The starting design is a 63-residue minibinder that lays its strands against a largely β-strand surface of its target, the chaperone NapD from Pasteurellaceae. Nothing here has been measured: every structure and every effect on binding is a prediction.

The target, which may be a single domain of the protein: MNKENLIDKNIQDWHVVGLIVQGNPQKMAAIQTALLEIEHTEIPTFDEKNGKLVVVMQSHDQHILLNNMESVNNIDGVVNVSLIYHEQDEKKK

The starting binder: SLEFGILFFTPDKPRSVLVVRDGENVDVYYNLTKEEIEEIFREYEILYVSRPKPYYYVLRRKN

A model of the two together, with the target as the first chain:
Amino acid sequence: MNKENLIDKNIQDWHVVGLIVQGNPQKMAAIQTALLEIEHTEIPTFDEKNGKLVVVMQSHDQHILLNNMESVNNIDGVVNVSLIYHEQDEKKK
Amino acid sequence: SLEFGILFFTPDKPRSVLVVRDGENVDVYYNLTKEEIEEIFREYEILYVSRPKPYYYVLRRKN
Repeated sequence: MNKENLIDKNIQDWHVVGLIVQGNPQKMAAIQTALLEIEHTEIPTFDEKNGKLVVVMQSHDQHILLNNMESVNNIDGVVNVSLIYHEQDEKKK
Repeated sequence: SLEFGILFFTPDKPRSVLVVRDGENVDVYYNLTKEEIEEIFREYEILYVSRPKPYYYVLRRKN
């Protein structure tokens, strides 16, 4: 039973972060594969020679998003993760 | 090489961030003015708008 996952609150509480990920250039394919296994994670562009990736993560739940961001630091080859953007879509009353 | 930009921008939010790849460098520009954002949309074509909601745009410079 996952009807609670279908309720409109996922639409109302949508969170986005933009990250700069720096990693070992020799491990870029493995880093990208690991990143793309994280739900709602995309890599709009990357610089293979310099081991730098722009990564976007989204979630309906900020705690899930924070956990996903932390998991990036644990990917083999990742040296640094810098948060460059964070916003959420919420209705103001 | 192709010049790519990722613009993090939502009209009803105060923040914006532009990430530009120029050759081997990635430059980050914070909190662009309205005029700067308008110039970006004139100079770059939109390749992708994020889903499910528009929070970022993948851009390529027009030639």

At the centre of the interface, binder F8 rests on target G18, V56 and Y85. Around it, binder I6 lies against target P44 and T45, and binder V17 against target I84 and Y85. One binder loop brings P52 and Y55 onto target W14, and the adjoining Y56 covers target P44 and V56 while hydrogen bonding to E42. The rim is charged, with binder R15, R21 and K53 forming salt bridges to target E87, D47 and D89, respectively.

Round 1 pairs R21V with P52I, and bearing both, the binder is predicted to bind less strongly than the start. The changes remove the arginine that pairs with target D47 and the loop proline that sits on target W14. The variant cannot be placed reliably on the target, so its contacts are unknown, and this round cannot divide the blame.

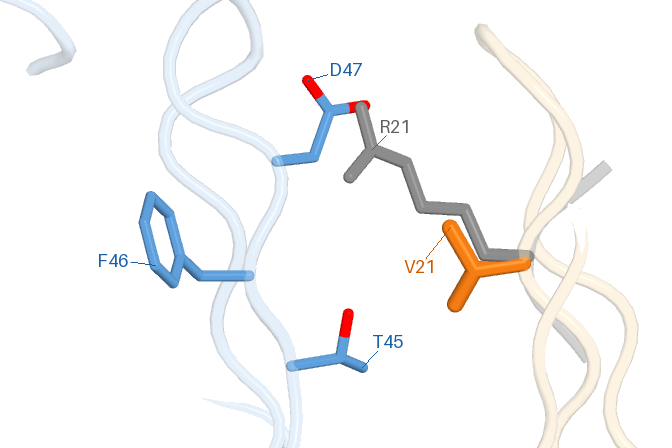
R21V, with the variant laid onto the earlier pose, showing the old side chain in gray, the new one in orange and target T45, F46 and D47 in blue. Throughout, dashed lines are the polar contacts of just the one model drawn; the text goes by what most predictions agree on, which may be fewer bonds.

Round 2 takes P52L alone, and with it present, the binder's hold is expected to loosen. No dependable pose emerges. Leucine is hydrophobic enough to lie against target W14, so the loss suggests that proline supplies something more, perhaps its compact ring or its restraint on the loop that also carries binder Y55.

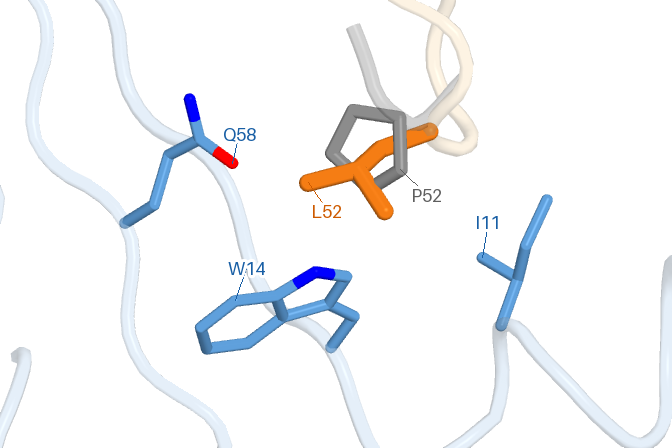
P52L beside target I11, W14 and Q58.

In round 3, the computed affinity of the S50P and P52K variant comes out behind that of the start, which is still the current lead. Binder S50 has no lasting contact with the target, but a proline there could distort the fourth strand, while lysine replaces the ring on target W14 with a flexible, charged chain. The pose is again unresolved, and the shared feature of these three variants is the loss of P52.

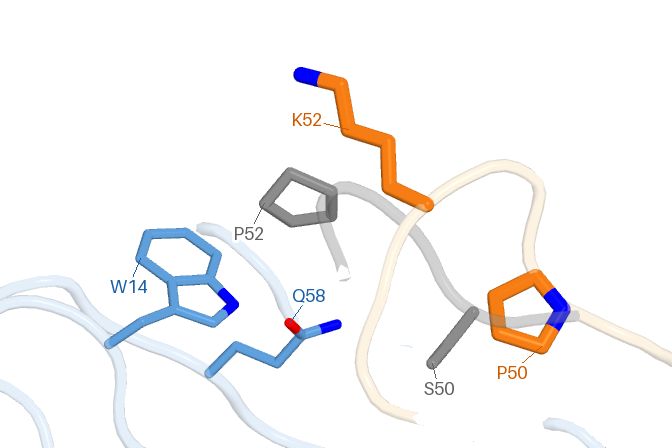
S50P and P52K with target W14 and Q58.

Following V17Y in round 4, predicted binding is reduced. The valine, on the binder's second strand, fits against target I84 and Y85. Tyrosine may simply be too large for that space, although the variant gives no trustworthy placement in which to check this.

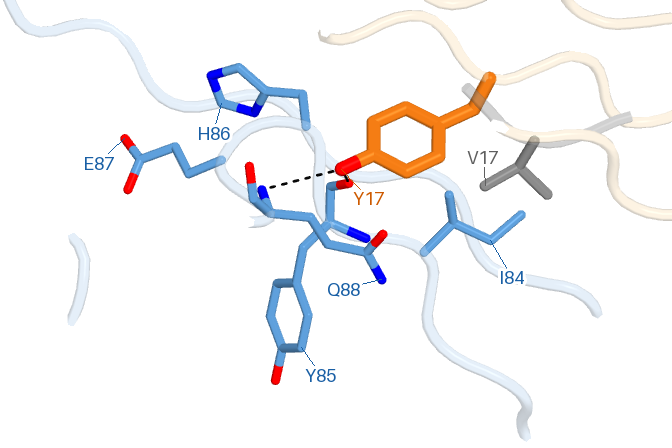
V17Y alongside the target stretch from I84 to Q88.

When R21L is introduced in round 5, the computed verdict is an improvement. This binder loop position gives up its salt bridge with target D47 and settles against target T45 and F46. Elsewhere, binder G23 gains a backbone hydrogen bond to target N50, while binder D12 comes near the similarly charged target D89. Nonpolar packing appears to be worth more here than an ion pair that must compete with water. R21L is carried forward.

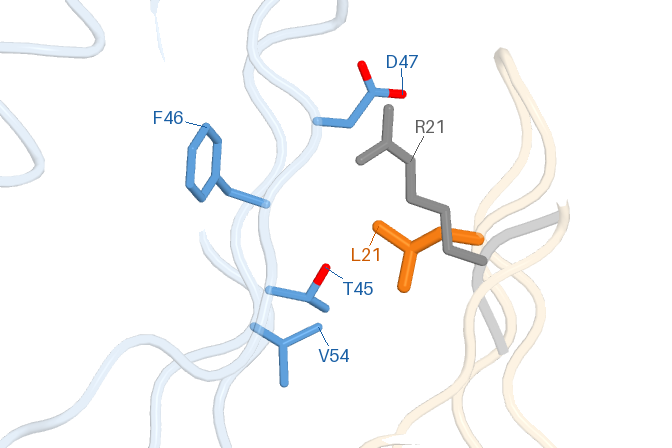
R21L among target T45, F46, D47 and V54.

Round 6 combines I6Q and Y55F, which together seem to hurt predicted binding badly. In the current lead, binder I6 lies on target P44, T45 and V54, and binder Y55 covers target W14 and V16 while hydrogen bonding to D89. Glutamine brings a polar amide to a mostly nonpolar patch, and phenylalanine lacks the tyrosine hydroxyl. Either could be costly, but neither is tested alone and the variant has no reliable pose.

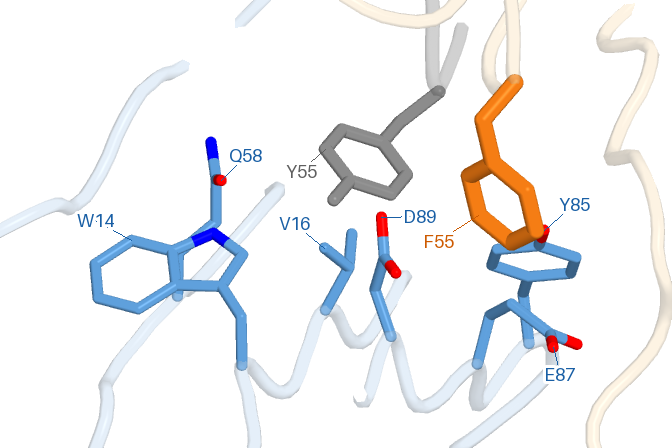
Y55F, with the variant laid onto the earlier pose, near target W14, V16, Q58, Y85, E87 and D89.

Bearing K13R in round 7, the binder is modelled as binding less strongly than the current lead. The loop lysine already pairs with target E87 and hydrogen bonds to the backbone of target Q88. Arginine keeps both and adds a salt bridge to target D89, while binder R15 loses a hydrogen bond to the backbone of target H86. That loss may offset the gain, but the contacts do not clearly explain the result.

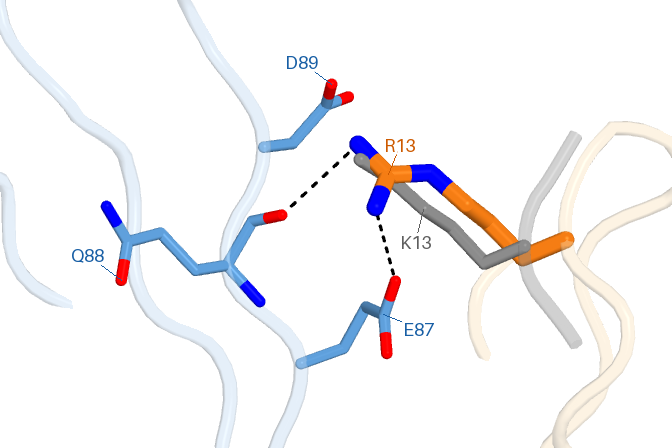
K13R facing target E87, Q88 and D89.

Round 8 makes the single change F8A, and with it in place, the predicted hold loosens sharply. In the current lead, this ring reaches from the binder's first strand to target G18, V54, V56, I84 and Y85. Glycine has no side chain, so target G18 probably leaves a hollow that a phenyl ring can fill and a methyl group cannot. The alanine variant finds no well-defined position on the target.

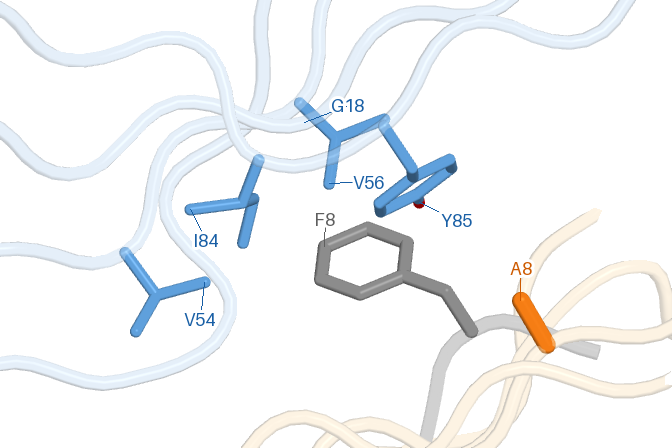
F8A over target G18, V54, V56, I84 and Y85.

In round 9, the predicted affinity of the V58Y variant comes out about even with the current lead. The valine, on the binder's fifth strand, only grazes target P44, whereas tyrosine reaches target T45. Meanwhile, the salt bridge from binder K13 to target E87 and the hydrogen bond from binder G23 to target N50 disappear. The gain and the losses may cancel, and valine stays.

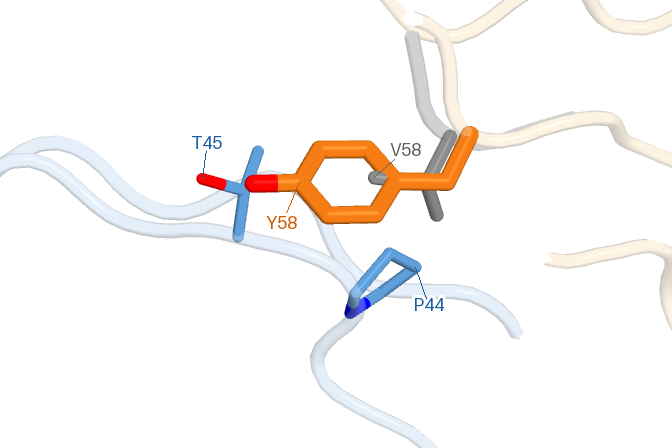
V58Y next to target P44 and T45.

Following T10R in round 10, modelled binding is enhanced. The threonine, in a binder loop, hardly reaches target Y85, but arginine forms a salt bridge with target D89. Binder D12 no longer sits close to that aspartate, and binder Y55 gains a hydrogen bond to its backbone. The likely benefit is that attraction replaces repulsion at this acidic edge. T10R joins R21L in the current lead.

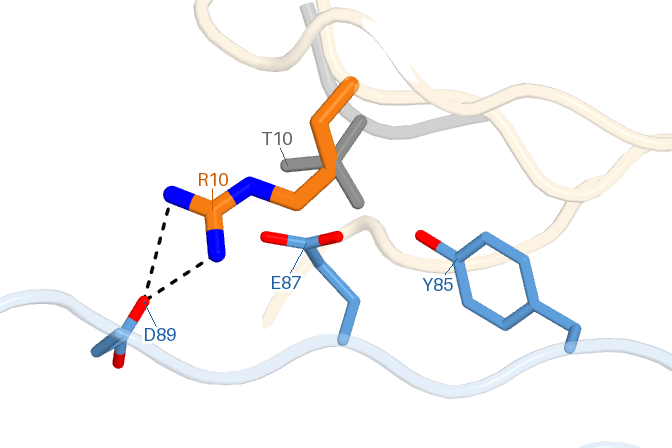
T10R with target Y85, E87 and D89.

When F8Y and R51H are introduced in round 11, the computed verdict is severe impairment. Binder position 51 keeps its backbone hydrogen bond to target Q58. The new tyrosine retains target Y85 but loses G18 and V56, and the pose shifts, moving binder I6 from target P44 and T45 to I20 and I84. A hydroxyl that is hard to bury in the nonpolar centre is a plausible cause, though a contribution from R51H cannot be excluded.

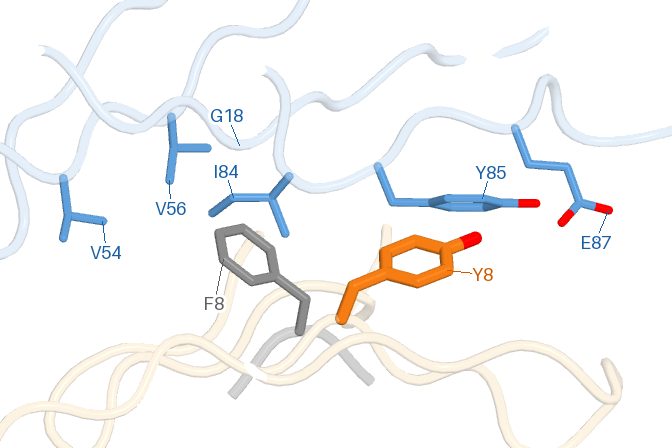
F8Y and target G18, V54, V56, I84, Y85 and E87.

Round 12 brings F8R with F9M, a pair that seems to hurt predicted binding. The binder adopts a different pose, in which R8 leaves the central patch to pair with target D13 and lie against H15. Binder F9 only brushes target Y85, whereas M9 contacts target W14 and V16 and makes a backbone-to-backbone hydrogen bond with W14. This alternative arrangement might explain why the penalty is smaller than in the other variants that replace F8.

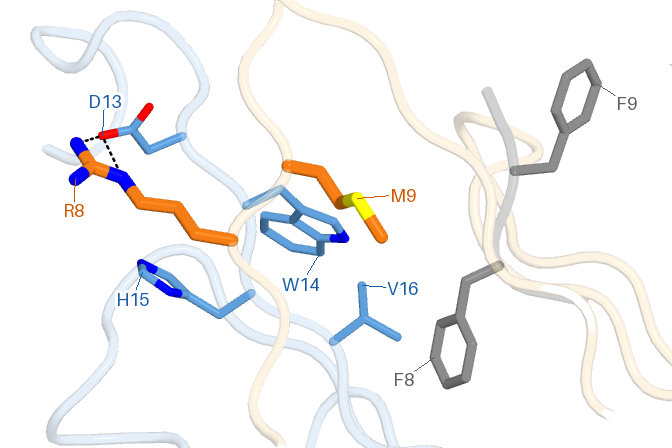
F8R and F9M, with the old binder laid onto the new pose, beside target D13, W14, H15 and V16.

Bearing R10F in round 13, the binder is expected to bind less strongly than the current lead. Phenylalanine lies against target E87 and D89 but cannot reproduce the arginine's salt bridge to D89. Binder K13 also loses its ion pair with target E87, binder L21 leaves target F46, and binder Y55 trades target W14 for Q58. Together with round 10, this suggests that position 10 benefits from positive charge more than from bulk.

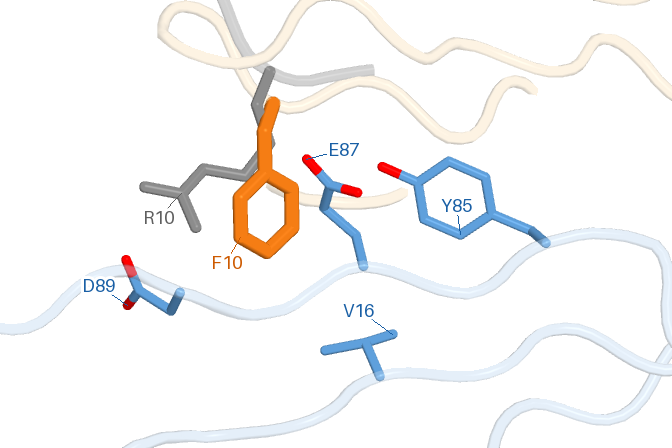
R10F near target V16, Y85, E87 and D89.

Round 14 combines F4K and I6V, and provided both are present, the predicted hold tightens. Binder position 4 has no persistent target contact before or after, and V6 gives up the isoleucine's contacts with target P44, T45 and V54. The pose shifts so that neighbours on the first strand take over: binder L7 now meets target P44 and V54, and binder F9 replaces F8 on target G18, V56 and Y85. The gain may come from this reseating, but neither change can be credited alone. Both are carried forward.

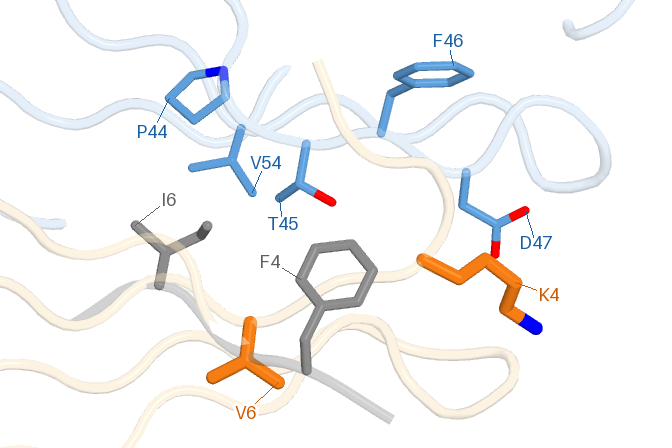
F4K and I6V with target P44, T45, F46, D47 and V54.

Round 15 returns to K13R, and the variant's computed affinity comes out about level with the current lead. Here the lysine has no stable partner, while arginine pairs with target E87 and D89 and hydrogen bonds to the backbone of Q88. The first strand's contacts also change, as binder V6 engages target T45 and V54, binder L7 leaves target P44 and V54, and binder F9 leaves target G18. As in round 7, the added charge pairing brings no predicted gain, and lysine stays.

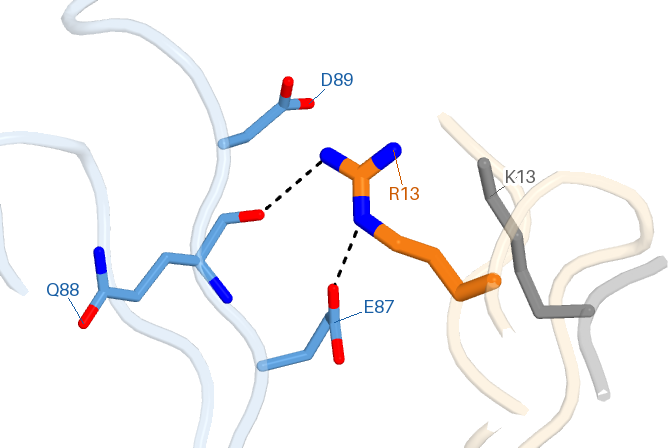
K13R beside target E87, Q88 and D89.

Following K53Q in round 16, predicted binding is essentially unaltered. The loop lysine's salt bridge to target D89 gives way to a glancing contact, and the first strand rearranges as in round 15. This ion pair appears dispensable, or else the rearrangement makes up for it. The change is not kept.

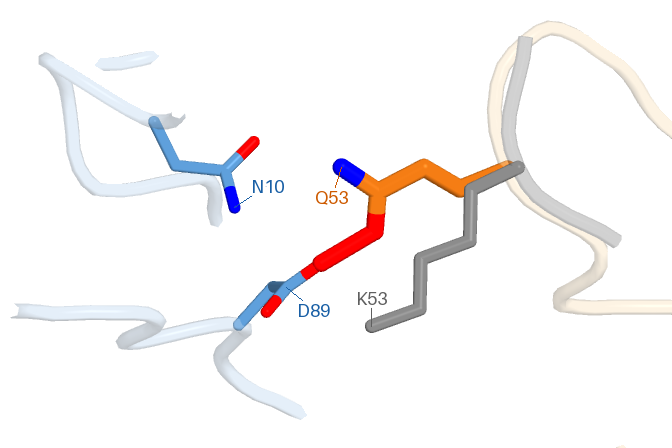
K53Q with target N10 and D89.

When S1L and E3W are introduced in round 17, the computed verdict is impairment. Binder S1 rests on target F46 and binder E3 skims target F46, D47 and E48, but neither larger replacement holds a contact. Leaving hydrophobic side chains without partners may be the cost. Binder V6 again engages at the expense of L7 and F9, which explains little, since the same happens in two neutral rounds.

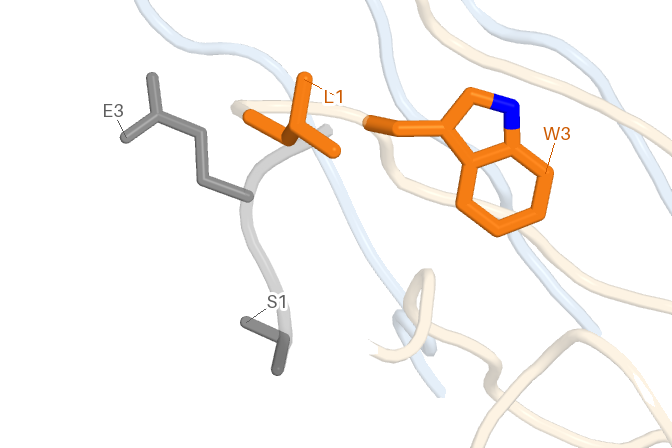
S1L and E3W, with the old binder laid onto the new pose and no target residue near enough to draw.

The best design overall is the round 14 variant, which carries F4K, I6V, T10R and R21L. It is predicted to bind far better than the start, and its interface is modelled with confidence.

Its sequence: SLEKGVLFFRPDKPRSVLVVLDGENVDVYYNLTKEEIEEIFREYEILYVSRPKPYYYVLRRKN

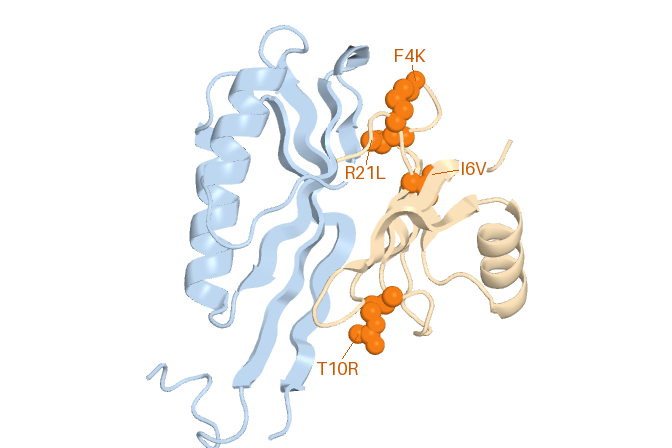
The whole final complex, with the target in pale blue, the binder in pale orange and the side chains that differ from the start as orange spheres.

Above all, the predictions favor a phenylalanine on target G18, V56 and Y85, supplied by binder F8 at the start and by F9 in the best design. Beside it, they favor an aliphatic side chain on target P44 and V54, from binder position 6 or 7. The exact seating of this strand deserves caution, because it changes with substitutions elsewhere. Leucine is preferred to arginine at binder position 21, against target T45 and F46, while arginine is preferred to threonine or phenylalanine at position 10, facing target E87 and D89. The best design also keeps binder V17 on target Y85, P52 in its loop, Y55 on target W14, V16 and D89, and Y56 on target E42, P44 and V56, although Y56 is never varied.

The predictions argue against shrinking the central phenylalanine and, on the evidence of paired changes, against making it polar or charged. They also disfavor replacing binder P52, putting tyrosine at position 17, combining I6Q with Y55F, and adding bulky hydrophobic residues at positions 1 and 3 together. Additional salt bridges from binder position 13 bring no computed benefit, and the one from position 53 can be spared, so the favored pattern is a well-fitted nonpolar centre with positive charge placed selectively at the acidic rim.